# Designing a nanobody against a YbjN domain-containing protein

The target is a YbjN domain-containing protein from a mine drainage metagenome.

Target sequence: MIEEVVRGIEAALDEEWLLHDRDDDEDAFRVSFKSEGARYFAIAYRDDPTFVMIGSGWTLPDDVEFAEAVELANQLNAKKKLAKVAIWEEERDVLFTIETLAATGDEIQQHMERILDVLRDTAQSFFNTLRSDDAS

Starting nanobody, numbered sequentially like the target: EVQLVESGGGLVQPGGSLRLSCAASGGTSFFNRLGWFRQAPGKEREFVAAINMDSGSPAYADSVKGRFTISADNSKNTAYLQMNSLKPEDTAVYYCAKTRFPDRADWGQGTLVTVSS

A model of the two together, with the target as the first chain:
């Protein structure tokens, strides 16, 4: 089960010509990779192998108030398909994720380009809006 | 495989200064950030400071703002923590950390800082 999902993830990355580093353990398959200037991860858990998480992590700029960022994250979460935005106050981490169920590696491979596009577009929407608010 | 090596700990008098280093090697992550946490005996590990290695953007716990400064040398993949105006309550083992996945952080071995007369 998980071996098919793992092969599907890696095949999708290979088709997109994305170099990736595996860093998995007994609990999960994990990879990290870069695409178009952003950093990404994918995780599949061995005890729940149909669950796949793919995401991108960023740092909230120093001059952005946490409450403003959370309000924007909530607006995006209410409007965007698939993507979830989460923010940690002390660490100032911003995480964009897509969590999905996949019965086969082929399902992941078929959807990877769209997954990455949605994550990129969501992150762009988030930071472009913050930049506009800062200018006001 | 990620390796994190801390250095710069030691014994210092109250009001003194120390500079910690964290050199990271190996692995990539979903974002490029190094952080410092500390743990005093019998206490939980607590956040101290972090820096985004791409942007240089720092973050600090309230208890250290104005006294500690985090900086980065991207060419060496190294973060530095300048600790000034040290107090006895700053005594702890200081750990460098890198969050490479939302469900896992990688930790250094720690460096002991003792602030005592």
């Amino acid at each position: 089960m998980i071996e098919e999902v793992v092969r599907g993830i890696e095949a999708a990355l290979d088709e997109e010509w994305l170099l990736h580093d595996r860093d998995d353990d007994e609990d999960a398959f994990r990879v990290s990779f870069k695409s178009e200037g952003a950093r990404y991860f994918a995780i599949a858990y061995r005890d729940d192998p149909t669950f796949v998480m793919i995401g991108s992590g960023w740092t909230l700029p120093d001059d952005v108030e946490f409450a403003e960022a959370v309000e924007l994250a909530n607006q995006l979460n209410a409007k965007k398909k698939l993507a979830k935005v989460a923010i940690w106050e002390e660490e100032r981490d911003v995480l964009f994720t897509i969590e999905t169920l996949a019965a086969t590696g082929d399902e992941i491979q078929q959807h990877m380009e769209r997954i990455l596009d949605v994550l990129r577009d969501t992150a762009q929407s988030f930071f472009n809006t913050l930049r506009s608010d800062d200018a006001s | 495989e990620v390796q994190l090596v801390e250095s710069g700990g030691g014994l210092v008098q109250p009001g003194g200064s120390l500079r910690l280093s964290c050199a990271a090697s190996g692995g990539t992550s979903f974002f490029n950030r190094l952080g410092w946490f500390r743990q005093a005996p019998g206490k939980e590990r607590e956040f101290v400071a972090a820096i985004n290695m791409d942007s240089g953007s720092p973050a600090y716990a309230d208890s250290v703002k104005g006294r500690f400064t985090i900086s980065a040398d991207n060419s060496k993949n190294t973060a530095y923590l300048q600790m000034n105006s040290l107090k006895p309550e700053d005594t702890a083992v200081y750990y460098c950390a890198k969050t490479r996945f939302p469900d896992r952080a990688d930790w250094g071995q720690g460096t002991l800082v003792t602030v005592s007369s």

All structures here are predicted, and every statement about binding is computed from their interfaces rather than measured.

## The CDR1 and CDR3 contacts

Q: How does a nanobody with T28Q in CDR1 and F101Y in CDR3 compare with the starting design, the first parent?

A: It ranks about the same, so the parent stays. Binder T28 hydrogen-bonds to target D21 and S32, and Q28 still reaches both through backbone hydrogen bonds. Binder F101 lies against target D23, R30, V31, S32, F41 and I43. Y101 keeps most of this patch and adds a hydrogen bond to D23, but loses I43. A second aromatic ring seems acceptable here, though the paired mutations could mask each other.

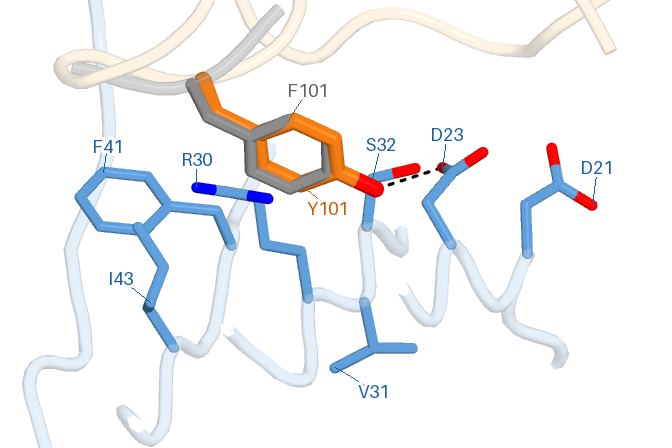
F101Y among target D23, R30, V31, S32, F41 and I43, with the old side chain gray, the new one orange and target residues blue. Here and below, any dashes link polar atoms that lie close in one sampled model; the description keeps to bonds found in a majority of the models.

Q: What happens when CDR3 takes both T99D and F101G?

A: The mutant ranks far worse. Binder T99 has no steady contact with the target, whereas glycine at 101 removes a whole ring from the interface. The missing ring is the likelier cause, but the two mutations are not separated, and the mutant cannot be placed reliably on the target.

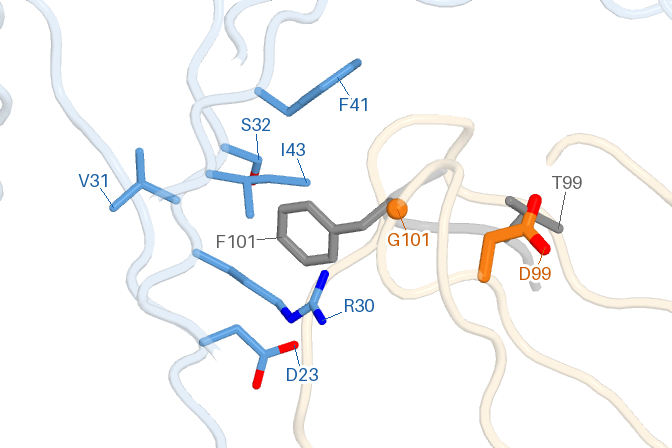
T99D and F101G, shown with target D23, R30, V31, S32, F41 and I43.

Q: How does R33N in CDR1 fare?

A: Predicted binding is weaker. Binder R33 forms a salt bridge with target D93, rests against E91 and hydrogen-bonds to its backbone. Asparagine is shorter and neutral, so it probably cannot serve this acidic patch, although the modelled complex is too uncertain to show where it goes.

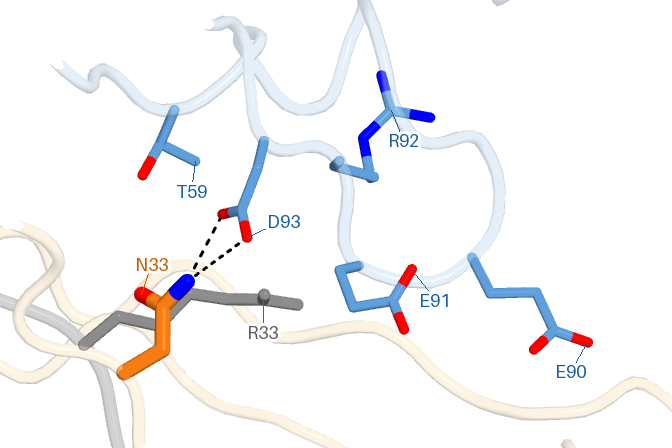
R33N beside target E90, E91, R92 and D93.

Q: What is the effect of R100H in CDR3?

A: The predicted effect is neutral, and the parent is kept. Binder R100 makes a salt bridge with target D23, which histidine only grazes. CDR1 meanwhile trades some contacts for others, with binder F31 leaving target G57 for L95. This salt bridge appears dispensable, perhaps because binder R104 also pairs with D23.

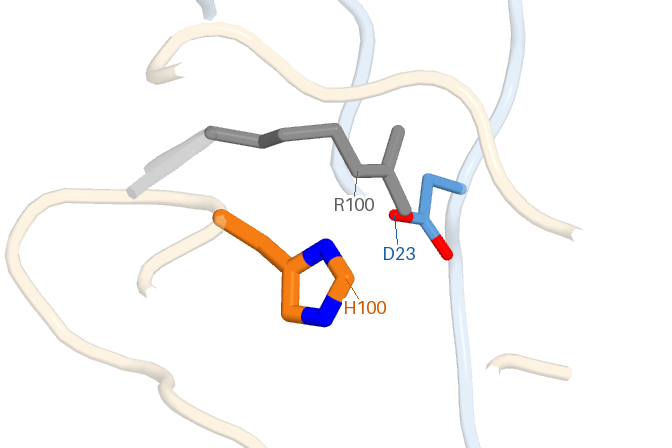
R100H next to target D23.

Q: Where does a mutant combining F31I in CDR1 with F101G in CDR3 rank?

A: It ranks far worse, and its position on the target is unresolved. In the parent, binder F31 leans on target G57 and D93, while F101 covers the patch around target V31 and F41. Both mutants with G101 suffer a large predicted loss, which casts suspicion on the glycine and leaves the effect of I31 unknown.

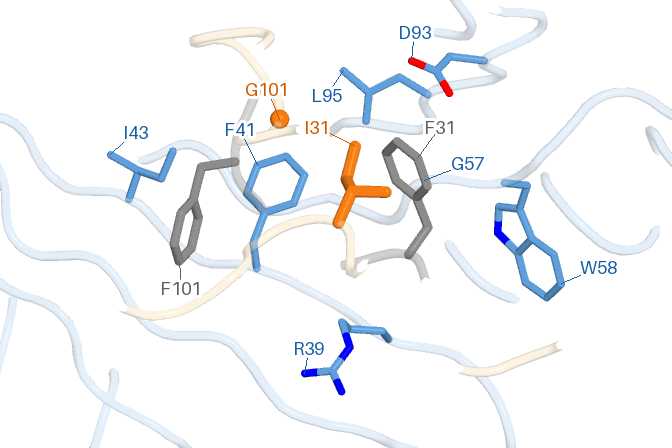
F31I and F101G, with target F41, I43, G57, D93 and L95 among the residues drawn.

## CDR3 and the target's strands

Q: What does R104Y do to the ranking?

A: It brings a large predicted loss. Binder R104 forms salt bridges with target D23 and D25, despite lying against the like-charged target R30. Tyrosine has no positive charge to offer the aspartates, and no dependable binding arrangement emerges. Unlike the charge at binder position 100, this one seems important.

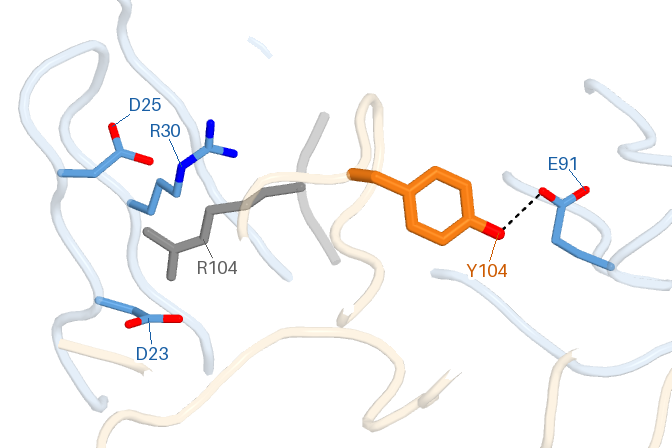
R104Y near target D23, D25 and R30.

Q: How does the CDR3 pair F101H and D103Y perform?

A: This mutant is predicted to bind far more weakly. Binder D103 makes a salt bridge with target R30 and a hydrogen bond with Y45. Tyrosine removes that negative charge and adds bulk, while histidine puts a smaller, more polar ring at 101. With no trustworthy model of the complex, either or both could be responsible.

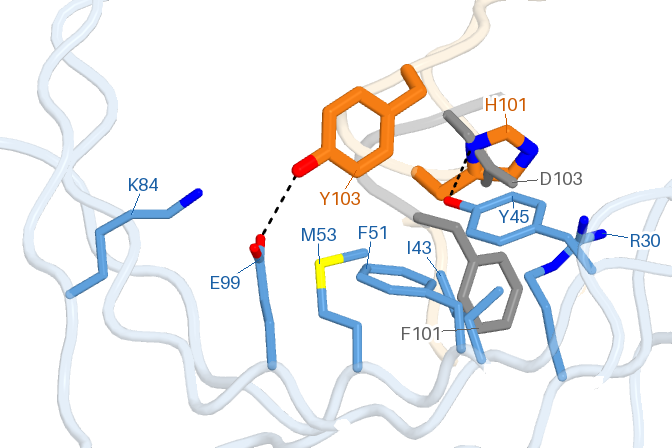
F101H and D103Y, shown with target residues including R30, I43 and Y45.

Q: What comes of F101I on its own?

A: The predicted effect is strongly negative, and the mutant finds no well-defined placement. Isoleucine is hydrophobic, but it is shorter than phenylalanine and branches near the backbone. It probably cannot spread across the target strands from D23 to F41 as the flat ring does.

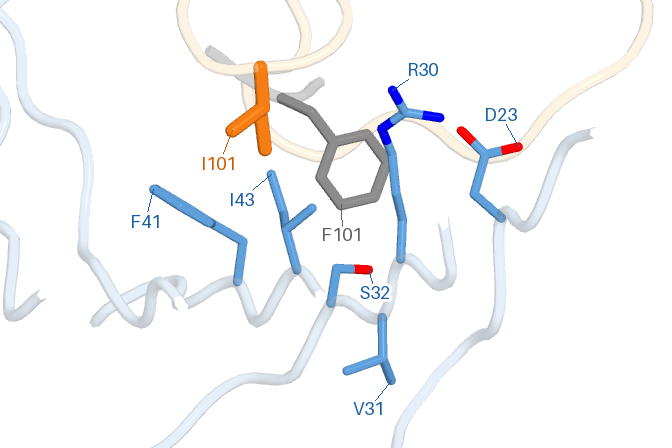
F101I with target D23, R30, V31, S32, F41 and I43.

Q: And D103Y on its own?

A: It ranks far worse, again without a reliable model of the complex. This mutation is therefore enough for a large predicted loss even with binder F101 intact. A small acidic side chain seems to suit target R30 and Y45, since it can pair with the arginine and accept a hydrogen bond from the tyrosine.

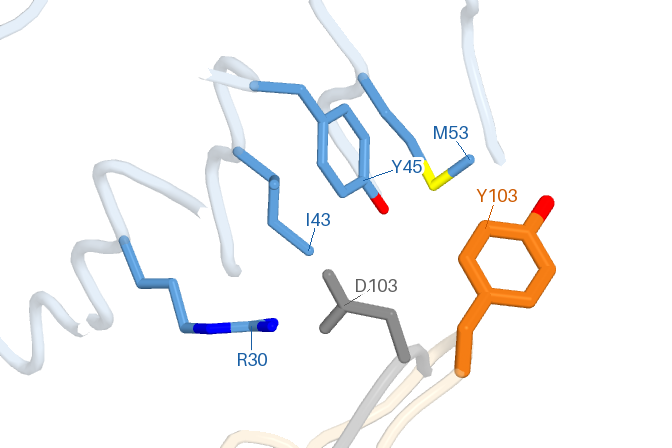
D103Y beside target R30, I43, Y45 and M53.

## Around CDR2 and its neighbouring loops

Q: How does S57K in CDR2 compare with the parent?

A: Predicted binding is essentially unchanged, so the mutation is not kept. Binder S57 only brushes target T59 and D62, and lysine is similarly loose beside target P61 and D62. No salt bridge forms, so an acidic neighbour does not guarantee a use for a positive charge.

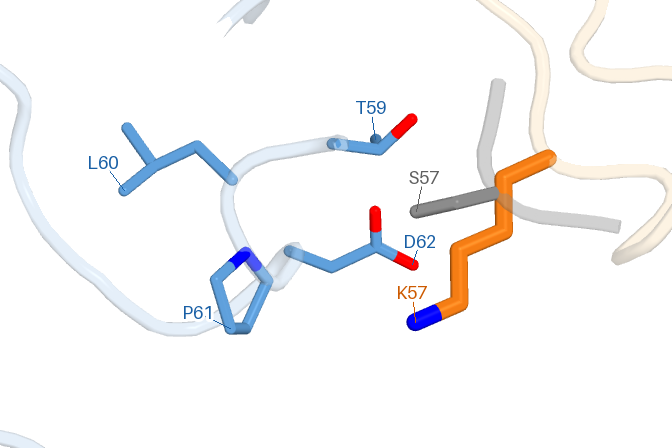
S57K near target T59, L60, P61 and D62.

Q: What is the outcome of R33T in CDR1?

A: The mutant ranks worse. Threonine gives up the arginine's contacts with target E91 and makes only glancing contact with D93. Binder F31 picks up target L95, apparently without making up the difference. Both short, neutral replacements at 33 give a predicted loss, suggesting a need for reach, positive charge or both.

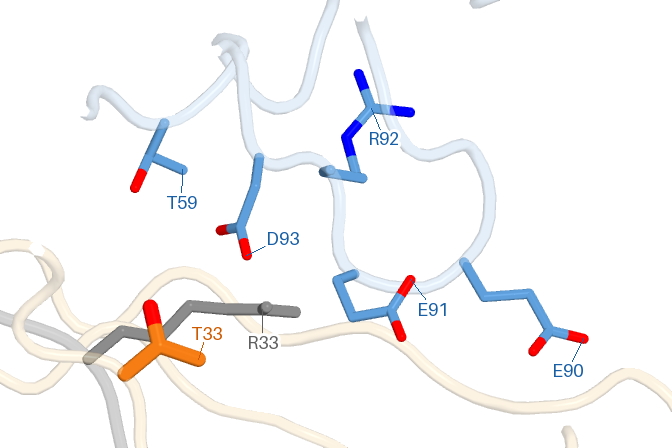
R33T beside target E90, E91, R92 and D93.

Q: How does F101L in CDR3 turn out?

A: Predicted binding is much weaker, and the complex is too uncertain to read. Leucine branches farther from the backbone than isoleucine, yet it also fails to stand in for the ring. Hydrophobicity alone seems insufficient over target V31, S32 and F41, where only phenylalanine and tyrosine have held the ranking.

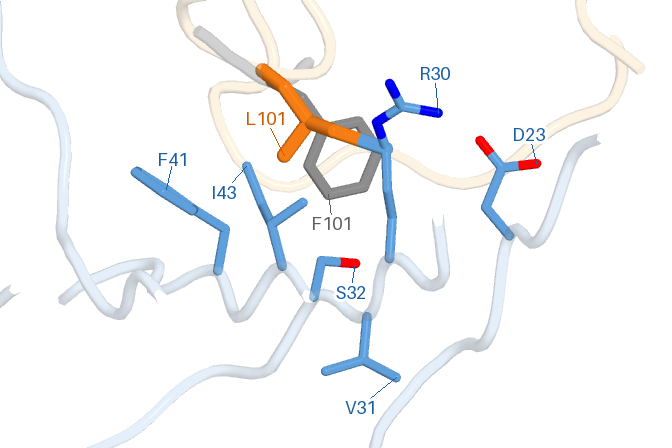
F101L among target D23, R30, V31, S32, F41 and I43.

Q: What follows from S57L in CDR2?

A: The result is a predicted gain, and this mutant becomes the parent. Where serine hardly met the target, leucine settles against target T59 and P61, at the point where a strand runs into a loop. The threonine methyl and proline ring offer nonpolar surface, which plausibly explains why leucine helps where serine and charged lysine make little contact.

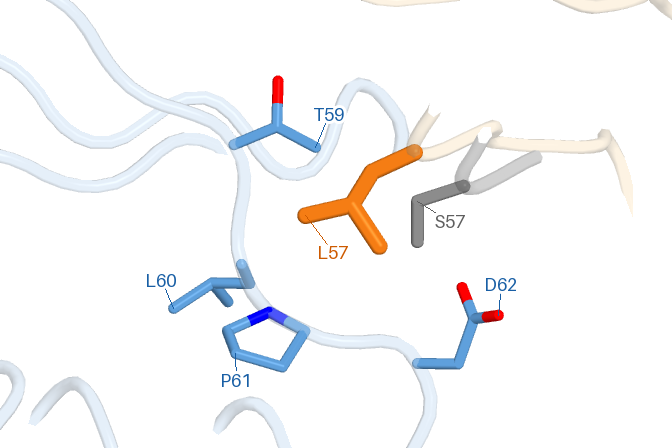
S57L near target T59, L60, P61 and D62.

## CDR1 and the target's strands

Q: With L57 in place, what does F31I do?

A: The mutant is predicted to bind more tightly and becomes the new parent. Binder F31 touched target G57 and D93, whereas isoleucine sits against G57 and W58. Binder T28 also nestles against target S32, F33 and K34, although binder R33 loses its hydrogen bond to the target E91 backbone. The smaller side chain may let CDR1 seat more closely. This result also points to G101 as the problem in the earlier pairing with F31I.

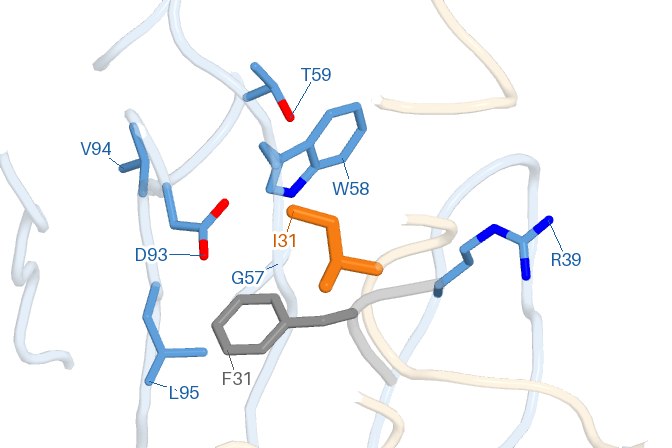
F31I with target G57, W58, D93 and L95 among the surrounding residues.

Q: How do F30L and N32G fare together?

A: They rank far worse than the parent. Binder F30 rests against target Y40, F41, G57 and L95, with a backbone-to-backbone hydrogen bond to G57, and binder N32 lies against target R39. Leucine may fill the hydrophobic site less well, and glycine may loosen the loop. The mutant has no credible placement, and neither mutation is tested alone.

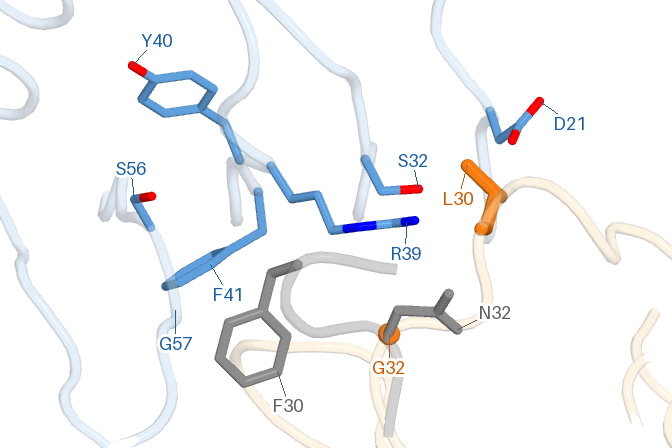
F30L and N32G near target R39, Y40, F41 and G57, with the mutant laid onto the earlier design's pose.

Q: What about F30N in CDR1 together with L57Y in CDR2?

A: The predicted effect is negative. Binder N30 hydrogen-bonds to the backbone of target R39 and G57 and touches W58, but gives up the ring's contacts with Y40, F41 and L95. Binder Y57 touches target D62 alone, where leucine also covered T59 and P61. The nanobody shifts, and its T28 exchanges hydrogen bonds with target D21 and S32 for bonds with R39. The new polar contacts seem not to repay the lost nonpolar ones, though the cost cannot be assigned to either mutation.

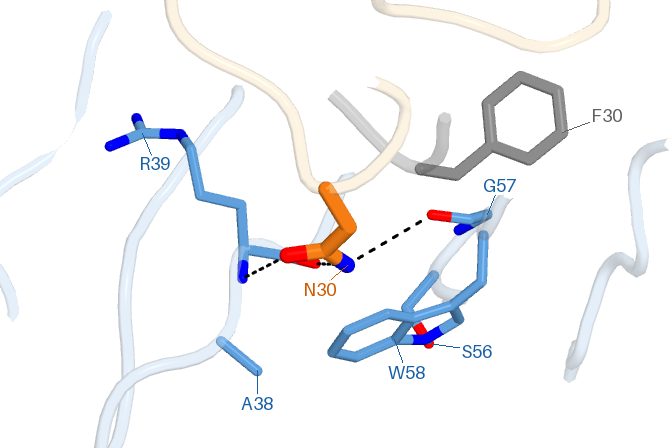
F30N near target R39, S56, G57 and W58, with the old binder laid onto the new pose.

Q: What does S29G mean for predicted binding?

A: It makes no real difference, and the parent stays. Binder S29 has a backbone hydrogen bond with target R39, while glycine merely skims target S32 and R39. Binder T28 also loses touch with target F33. Neither contact seems to carry much of the interface.

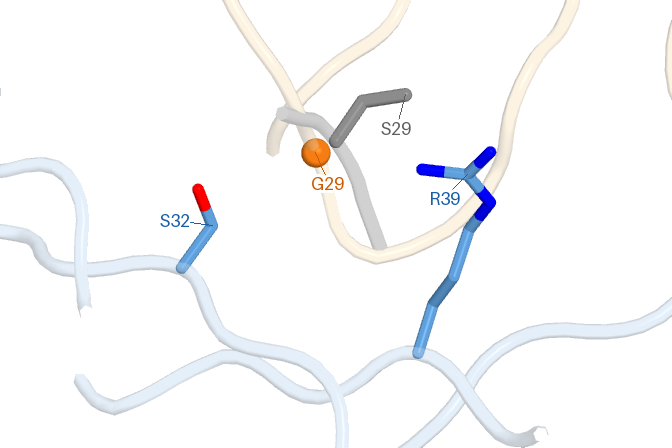
S29G beside target S32 and R39.

Q: How does a mutant with T28E and R33K compare with the parent?

A: It ranks better, and both mutations are kept. Binder E28 retains the backbone hydrogen bonds to target D21 and S32 and adds salt bridges with target K34 and R39. In exchange, it loses threonine's side-chain hydrogen bond to D21 and brings a like charge near that residue. Binder K33 preserves the salt bridge with target D93 and restores the hydrogen bond to the E91 backbone. The new salt bridges plausibly outweigh the repulsion, including a new approach of binder D62 to target E90, but neither mutation can take sole credit.

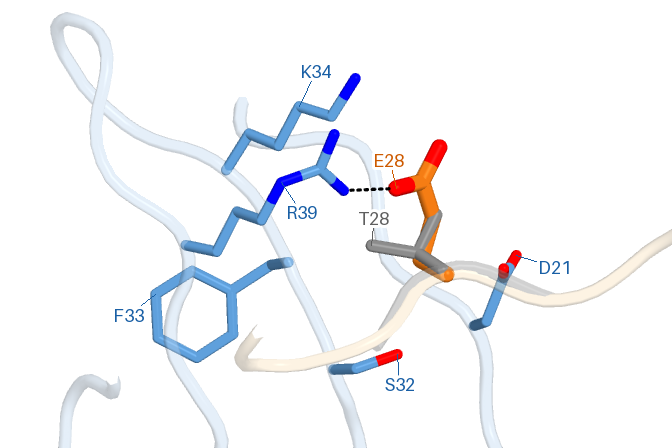
T28E among target D21, S32, F33, K34 and R39.

## The whole interface

The best design carries T28E, F31I, R33K and S57L. It ranks far better than the start, and its interface is predicted with confidence.

Final sequence: EVQLVESGGGLVQPGGSLRLSCAASGGESFINKLGWFRQAPGKEREFVAAINMDSGLPAYADSVKGRFTISADNSKNTAYLQMNSLKPEDTAVYYCAKTRFPDRADWGQGTLVTVSS

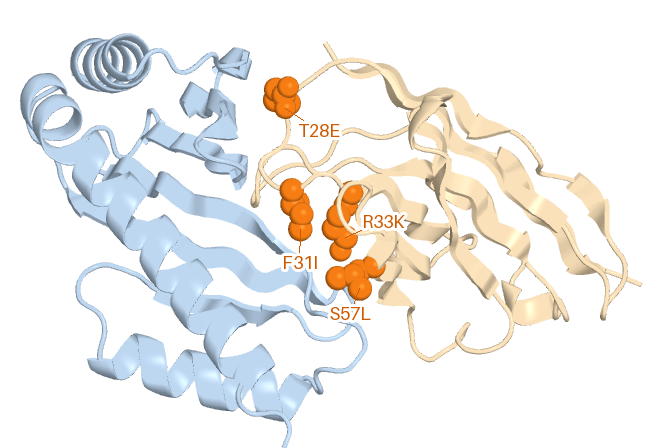
The final complex, with the target pale blue, the binder pale orange and the side chains that differ from the start as orange spheres.

The predictions favor a binder whose CDR3 keeps an aromatic ring at 101 over target V31, S32 and F41, an aspartate at 103 for target R30 and Y45, and an arginine at 104 for target D23 and D25. Leucine or isoleucine at 101, or tyrosine at 103 or 104, each causes a large predicted loss.

In CDR1, they favor a long, positive side chain at 33 facing target E91 and D93, and isoleucine at 31 against target G57 and W58. Glutamate at 28 appears to suit target K34 and R39, and phenylalanine at 30 appears worth keeping against target Y40, F41 and L95, though both are judged only from paired mutations. In CDR2, leucine at 57 is favored for the nonpolar surface of target T59 and P61.

Binder positions 29 and 100 tolerate the changes tried. Elsewhere, the predictions argue against short, neutral residues at 33, against stripping out the ring at 101, and against disturbing the charge pairs at 103 and 104.